Substitutions in a minibinder against a MurNAc-LAA domain-containing protein

Target sequence: MKVFVNPGHAPGGIPDPGAVNPVTGTKESDIAAKAGKLLMGYLEAAGINVKALQSDDLQEICDESNYWGADLFISLHCNAFDGSARGTETLFRSFSGQRLASFIQSQIIRSVDTIDRGCKERPGLYVLNGTLATAVLVELAFIDNMEDLALLEKDLDKMVRAIARGITDYWTA

Starting binder sequence: MSEKEKKIKEKMKELKELAKKDPDPSEFIEKLEEIVDLFKDMTPEQKVALFNMIRIRARYSIKGYKKFKELLKKLEELDK

Predicted structure:
């Protein structure tokens, strides 16, 4: 199995940090990079072939995944709204993406004290549209909410272990 | 509160409500363009909220991706 991991936005947040917490200045791109590195480690330990790319160029991400022939594509992001929204959701486009999303989302909700926003169909997302793999995008939590930021800082490892377990359960189901 | 401050809050509220509905990118961009003239008068917190709403949506593959990137660049220049 080949899994392509896409931490959202740009490395180091330049030119694109993603969403930013207005109080702490915490950048989505940094959280996503950490989550991606953790996810690669857990999947590699399970004997899975893993490749990753964080880039401001969405077409480059899709091209790299497609050229490599990924079986699964996992994009890692944080959400944002007005500071009041919370929770975890996993976004999909295809039927196989919906199945993958349900395994990932359920493992996160079982493992981490986060609000279950469910799995949602988002056919307009660039990386879900442009990749040939079974693809999902995980919104880990709302980076602009202080309680969710605490989850992202304290429980990121638990969230990522849950994602890894969701991937392996999906593959063996 | 000033008339300008009131207008900013009204436009931000409109954007937030539209964002909840997963709008067509062109509809969302049209609303974003209405607030550009007010950007320099926004608080730092409002500016971050606006950037966050745009950056979240710059992930769309259908229509608007290039427009969202153009708008981000324009606002970043104004923020200097």

All structures were modelled, and the verdict on whether a change strengthened, weakened or maintained binding came from computation rather than measurement.

The first step, A19V+N52E+I56A, was strongly disfavored by the calculation. In the starting binder, Asn52 on helix 3 had packed against the target's Ala19 and Ala80 and hydrogen-bonded to the backbone of its Val20. The binder's Ile56 had rested on target Asn79 and Ala80, while its own Ala19, on helix 1, had no lasting contact. The variant could not be placed with confidence. A carboxylate may be a poor substitute for an amide beside that backbone, and alanine offers less packing than isoleucine, but the effects could not be separated.

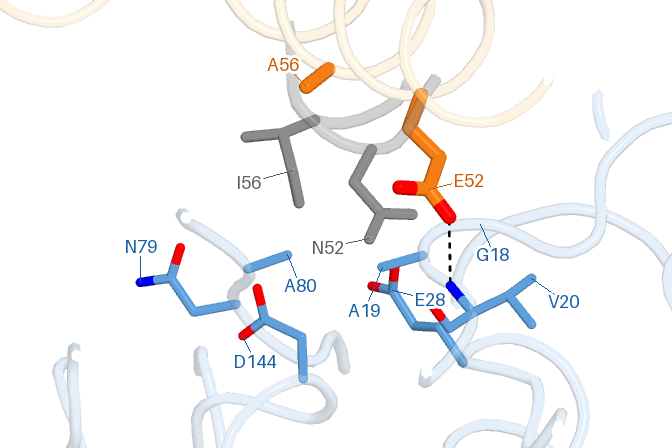
N52E and I56A near target Ala19, Val20, Asn79 and Ala80, with old side chains in gray, new ones in orange and target residues in blue. The close-ups each come from a single predicted structure, whose polar contacts are dashed; only those that persist from model to model count as bonds in the text.

The next step, Y60D+K69Y, gave much lower predicted affinity than the starting design. The binder's Tyr60, on helix 3, had only grazed target Gly124, Leu125 and Tyr126, and the aspartate replacing it lay against Leu125. On helix 4, Lys69 had formed a salt bridge with target Asp56, which the new tyrosine hardly reached. Losing an ion pair and putting a charge beside a leucine were both plausible costs.

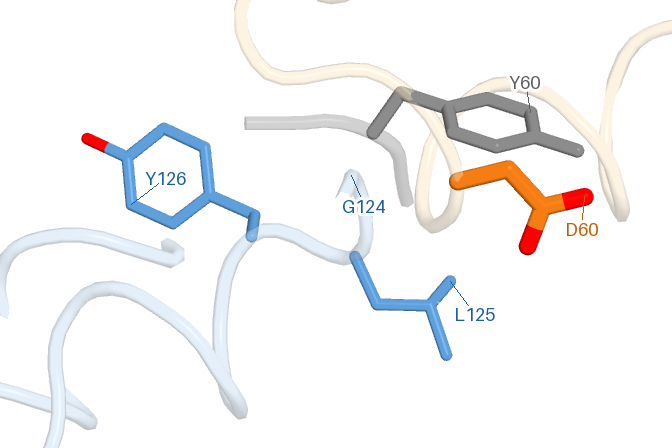
Y60D beside target Gly124, Leu125 and Tyr126.

A19G+N52V was expected to reduce affinity sharply, and it yielded no reliable pose. Valine has no side-chain group with which to repeat the hydrogen bond from binder Asn52 to target Val20. Glycine at binder position 19 could also have loosened helix 1, so the loss could not be assigned to position 52 alone.

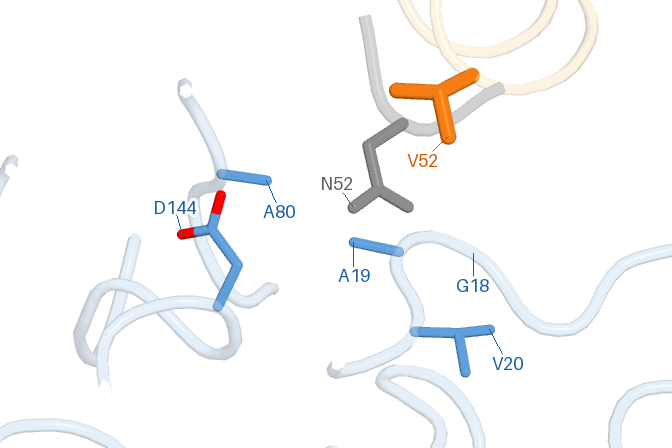
N52V among target Gly18, Ala19, Val20, Ala80 and Asp144.

With N52F+R55N, predicted affinity was again far lower, and the binding mode was uncertain. The binder's Arg55, about a helical turn from Asn52, had paired with target Asp16 and lain along Pro17 and Gly18. Asparagine has neither the charge nor the reach for that role, and phenylalanine cannot supply an amide's hydrogen bond. Together the substitutions probably undermined the hold on this target loop.

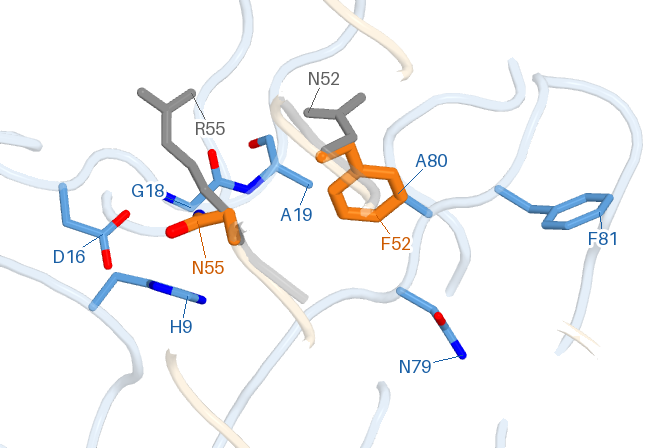
N52F and R55N, laid onto the earlier design's pose, near target Asp16, Gly18, Ala19 and Ala80.

The calculation also heavily disfavored N52F+K69R, for which no trustworthy complex emerged. Arginine retained the positive charge that binder Lys69 had presented to target Asp56, which made the bulky ring at position 52 the likelier culprit. Glutamate, valine and phenylalanine at that position had now each accompanied the loss of a dependable pose, suggesting a need for a small, neutral, hydrogen-bonding side chain, although none was tested alone.

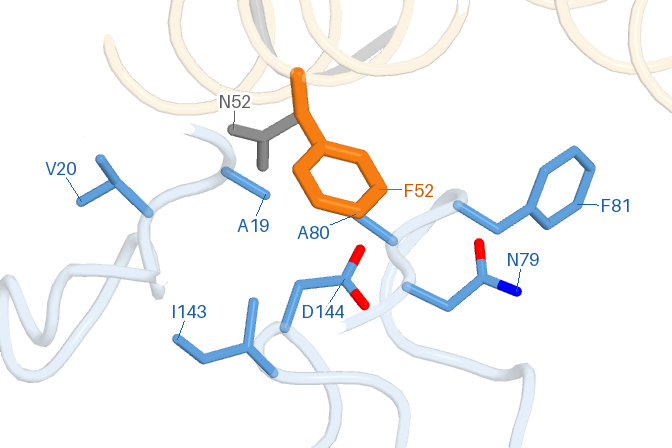
N52F, superposed on the earlier design's pose, near target Ala19, Val20, Ala80 and Phe81.

K20M+I56T+I62L left predicted affinity essentially unchanged. On binder helix 1, Met20 packed against target Phe81 as Lys20 had, so the aliphatic part of the side chain may have been what mattered. Thr56 only brushed target Ala19 and Ala80, giving up the closer packing of isoleucine. On helix 4, where Ile62 had rested on target Gly124, Leu62 made a backbone-to-backbone hydrogen bond with that glycine and packed against Tyr126 and Asn129. Gains and losses may have cancelled, and the starting design remained the current lead.

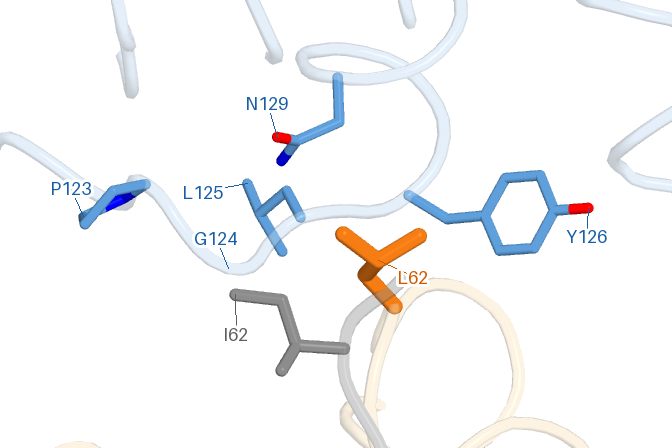
I62L next to target Gly124, Leu125, Tyr126 and Asn129.

K16L was expected to enhance affinity, and it became the current lead. Lys16, on binder helix 1, had packed against target Asp82 and formed a salt bridge with it. Leucine gave up the ion pair but stayed against Asp82 and also reached Phe81. A salt bridge open to water often contributes little, and covering an aromatic ring with a nonpolar side chain was apparently worth more here.

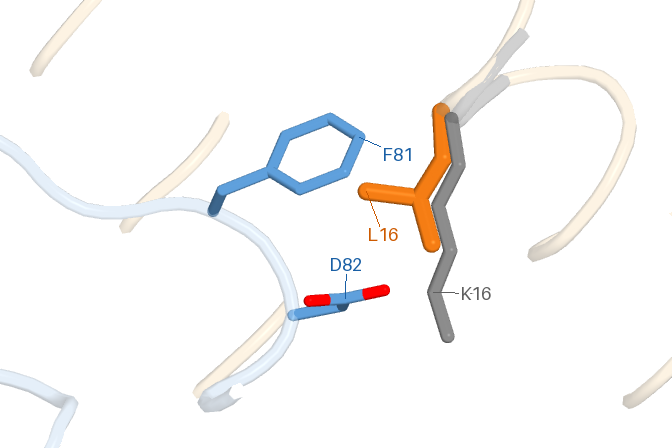
K16L beside target Phe81 and Asp82.

Adding F28Y to that lead lowered predicted affinity. Neither phenylalanine nor tyrosine at this site on binder helix 2 made a persistent contact with the target, so the interface offered no explanation. The added hydroxyl may have disturbed the binder's own packing.

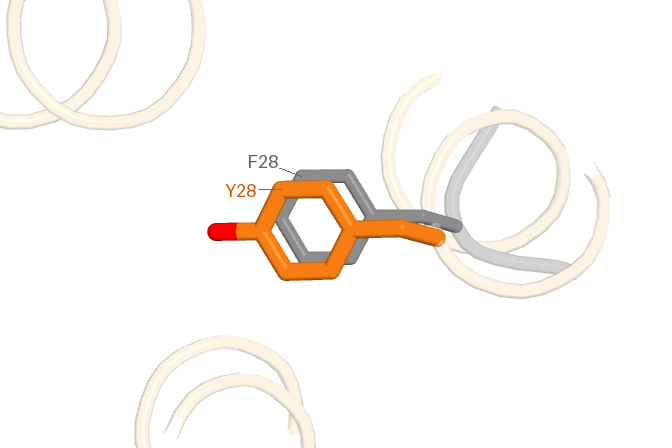
F28Y, with no target residue close enough to be drawn.

The following step, I56V+I62M, was favored by the calculation and was carried forward with K16L. The binder's Val56 only skimmed target Ala19, Asn79 and Ala80, where isoleucine had packed against the latter two. Met62 kept the backbone hydrogen bond to target Gly124 and the packing on Tyr126 and Asn129, all of which Ile62 also showed in the K16L model, but it no longer packed on Gly124 or Leu125. Meanwhile, binder Tyr60 came to rest on target Arg122. The smaller valine and more flexible methionine may have let helix 3 seat differently, though neither could be credited individually.

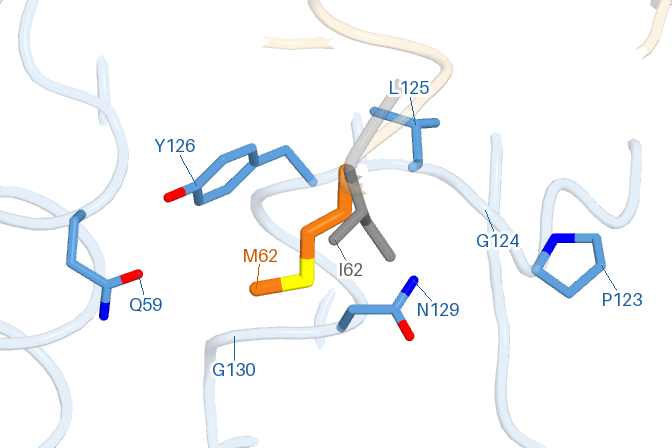
I62M near target Gly124, Leu125, Tyr126 and Asn129.

Predicted affinity was higher still with Q46E+M53L+F68Y, and these substitutions joined the current lead. Positions 46 and 53 lay on binder helix 3 and position 68 on helix 4, and none had a stable target contact before or after. Direct contacts therefore did not account for the gain. An effect on how the helices held together was possible, but which substitution mattered remained unknown.

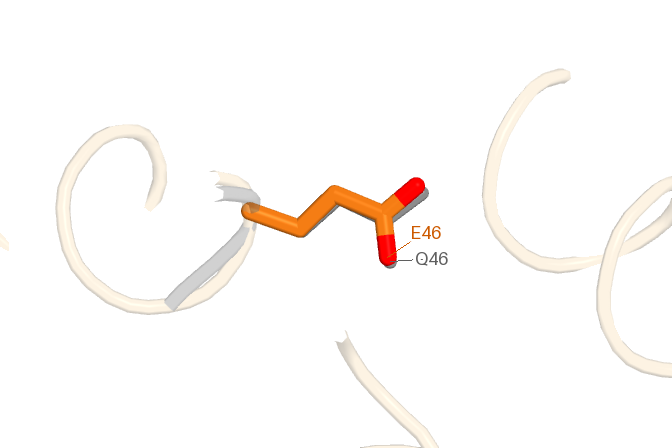
Q46E, with no target residue within drawing distance.

A19V+E45K+Y65K was disfavored relative to the new lead. The binder's Val19 gained packing on target Phe81, as did its Leu53, while position 45 on helix 3 stayed out of contact. On helix 4, however, Tyr65 had packed against target Leu58 and Tyr126 and hydrogen-bonded to the backbone of Asp56, whereas lysine merely brushed Asp57 and Gln59. Binder Arg59 also lost its hydrogen bond to target His9, and binder Tyr60 traded its contacts with Leu91 and Glu139 for packing on Gly124 and Leu125. Removing the ring at position 65 seemed the most likely cause, although it was not isolated.

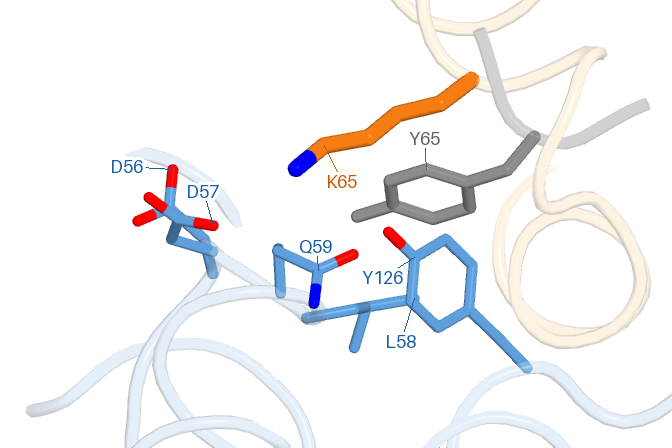
Y65K near target Asp56, Asp57, Leu58, Gln59 and Tyr126.

Y60W on its own was expected to reduce affinity. In the current lead, binder Tyr60 packed against target Leu91 and Arg122, hydrogen-bonded to Glu139 and made a backbone-to-backbone hydrogen bond with Leu125. Tryptophan still bonded to Glu139 and lay against Leu125, but it lost the backbone bond and the packing on Leu91 and Arg122. The larger ring presumably could not sit where the phenol had.

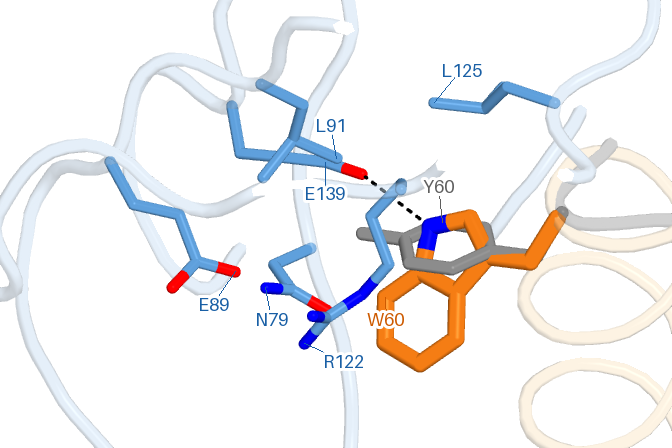
Y60W among target Leu91, Arg122, Leu125 and Glu139.

For R57A+Y60W, predicted affinity was far lower than for the current lead. The binder's Trp60 now only grazed target Gly124 and Leu125, and its Arg59 lost a backbone hydrogen bond with target Tyr126. Neither arginine nor alanine at binder position 57 made steady contact with the target. Because Y60W alone had cost less, Arg57 may have helped indirectly, perhaps by supporting this end of helix 3.

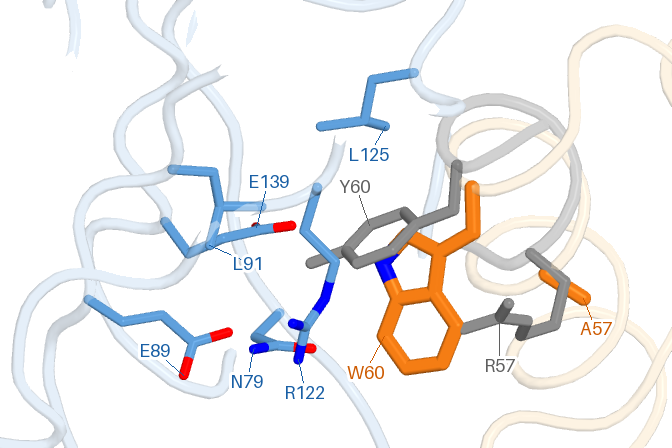
Y60W and R57A, with target Leu91, Arg122, Leu125 and Glu139 nearby.

The calculation disfavored P25L. This position on binder helix 2 had no sustained target contact with either side chain. Elsewhere, binder Val56 gained packing on target Ala80 and binder Tyr60 on target Leu125, which did not explain a loss. Proline often suits the beginning of a helix, so it may have been helping to set the binder's shape.

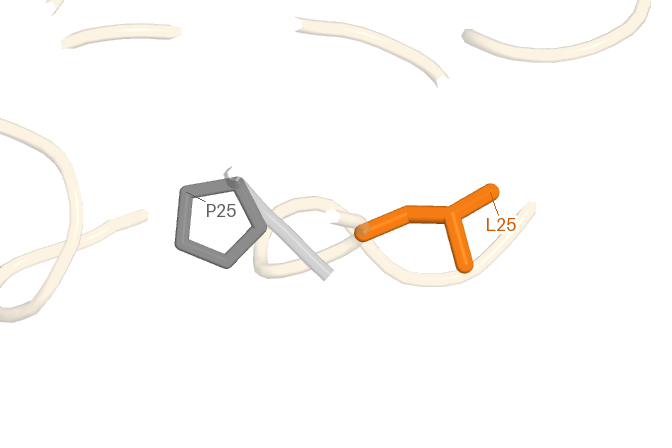
P25L, with no target residue near enough to be shown.

R55A was expected to reduce affinity greatly. Alanine at this helix 3 position kept contact with target Gly18 but lost the salt bridge to Asp16 and the packing on Pro17, and the binder shifted on the target. Its Arg59 gave up hydrogen bonds to target His9 and His77 and a salt bridge to Glu28, and packed against Asp16 instead. New packing of binder Val56 on target Asn79 and Ala80 did not compensate. This single substitution suggested that Arg55 both gripped the loop and kept Arg59 in register, consistent with the earlier result for N52F+R55N.

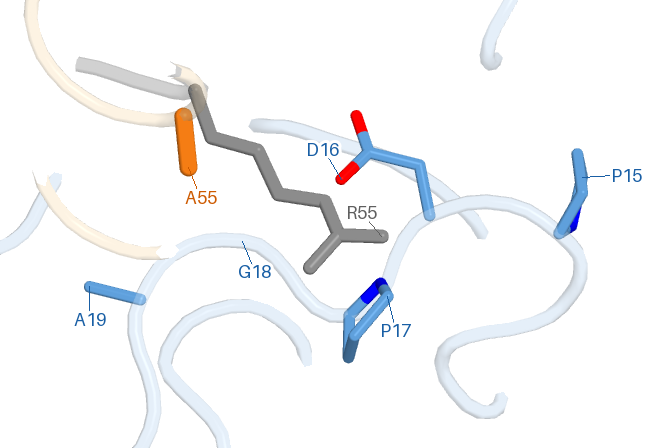
R55A beside target Pro15, Asp16, Pro17, Gly18 and Ala19.

The best design overall carried K16L+Q46E+M53L+I56V+I62M+F68Y. Its predicted affinity was much higher than that of the starting binder, and its interface was modelled with confidence.

Final binder sequence: MSEKEKKIKEKMKELLELAKKDPDPSEFIEKLEEIVDLFKDMTPEEKVALFNLIRVRARYSMKGYKKYKELLKKLEELDK

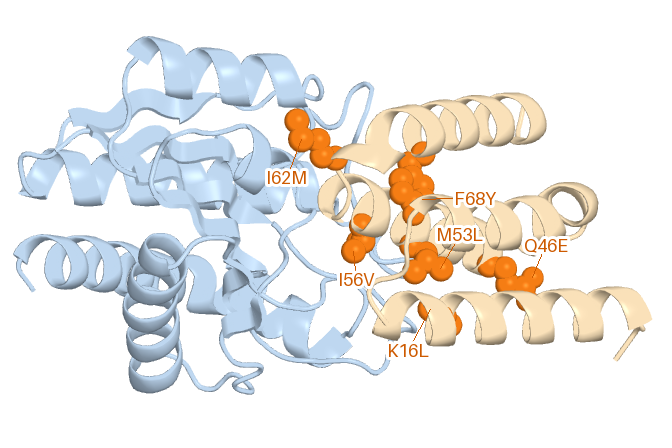
The whole final complex, with the target in pale blue, the binder in pale orange and side chains that differ from the start as orange spheres.

For this target, the predictions favor an interface centered on binder helix 3. They call for a long cationic side chain at position 55, as arginine provided for target Asp16, and appear to prefer a compact amide at 52 for the backbone of target Val20, with binder Val48 packing nearby on Val20 and Pro22. Binder Arg59 was never substituted, but in the final model it engaged target His9, Glu28, His77 and Glu139 and the backbones of Cys78 and Tyr126. At position 60, tyrosine suited the space between target Leu91, Arg122 and Glu139 better than tryptophan.

On the flanks, the predictions favor leucine over lysine at binder position 16 and are compatible with a long aliphatic stretch at 20, both against target Phe81. Methionine at 62, together with valine at 56, was preferred to the original isoleucines. With less direct evidence, they support keeping the binder's Tyr65 against target Leu58 and Tyr126, and its Lys69 opposite target Asp56. They argue against truncating binder Arg55, placing acidic or hydrophobic residues at 52, or enlarging the ring at 60. Positions without target contacts also need care, since replacing binder Pro25, Phe28 and probably Arg57 lowered predicted affinity.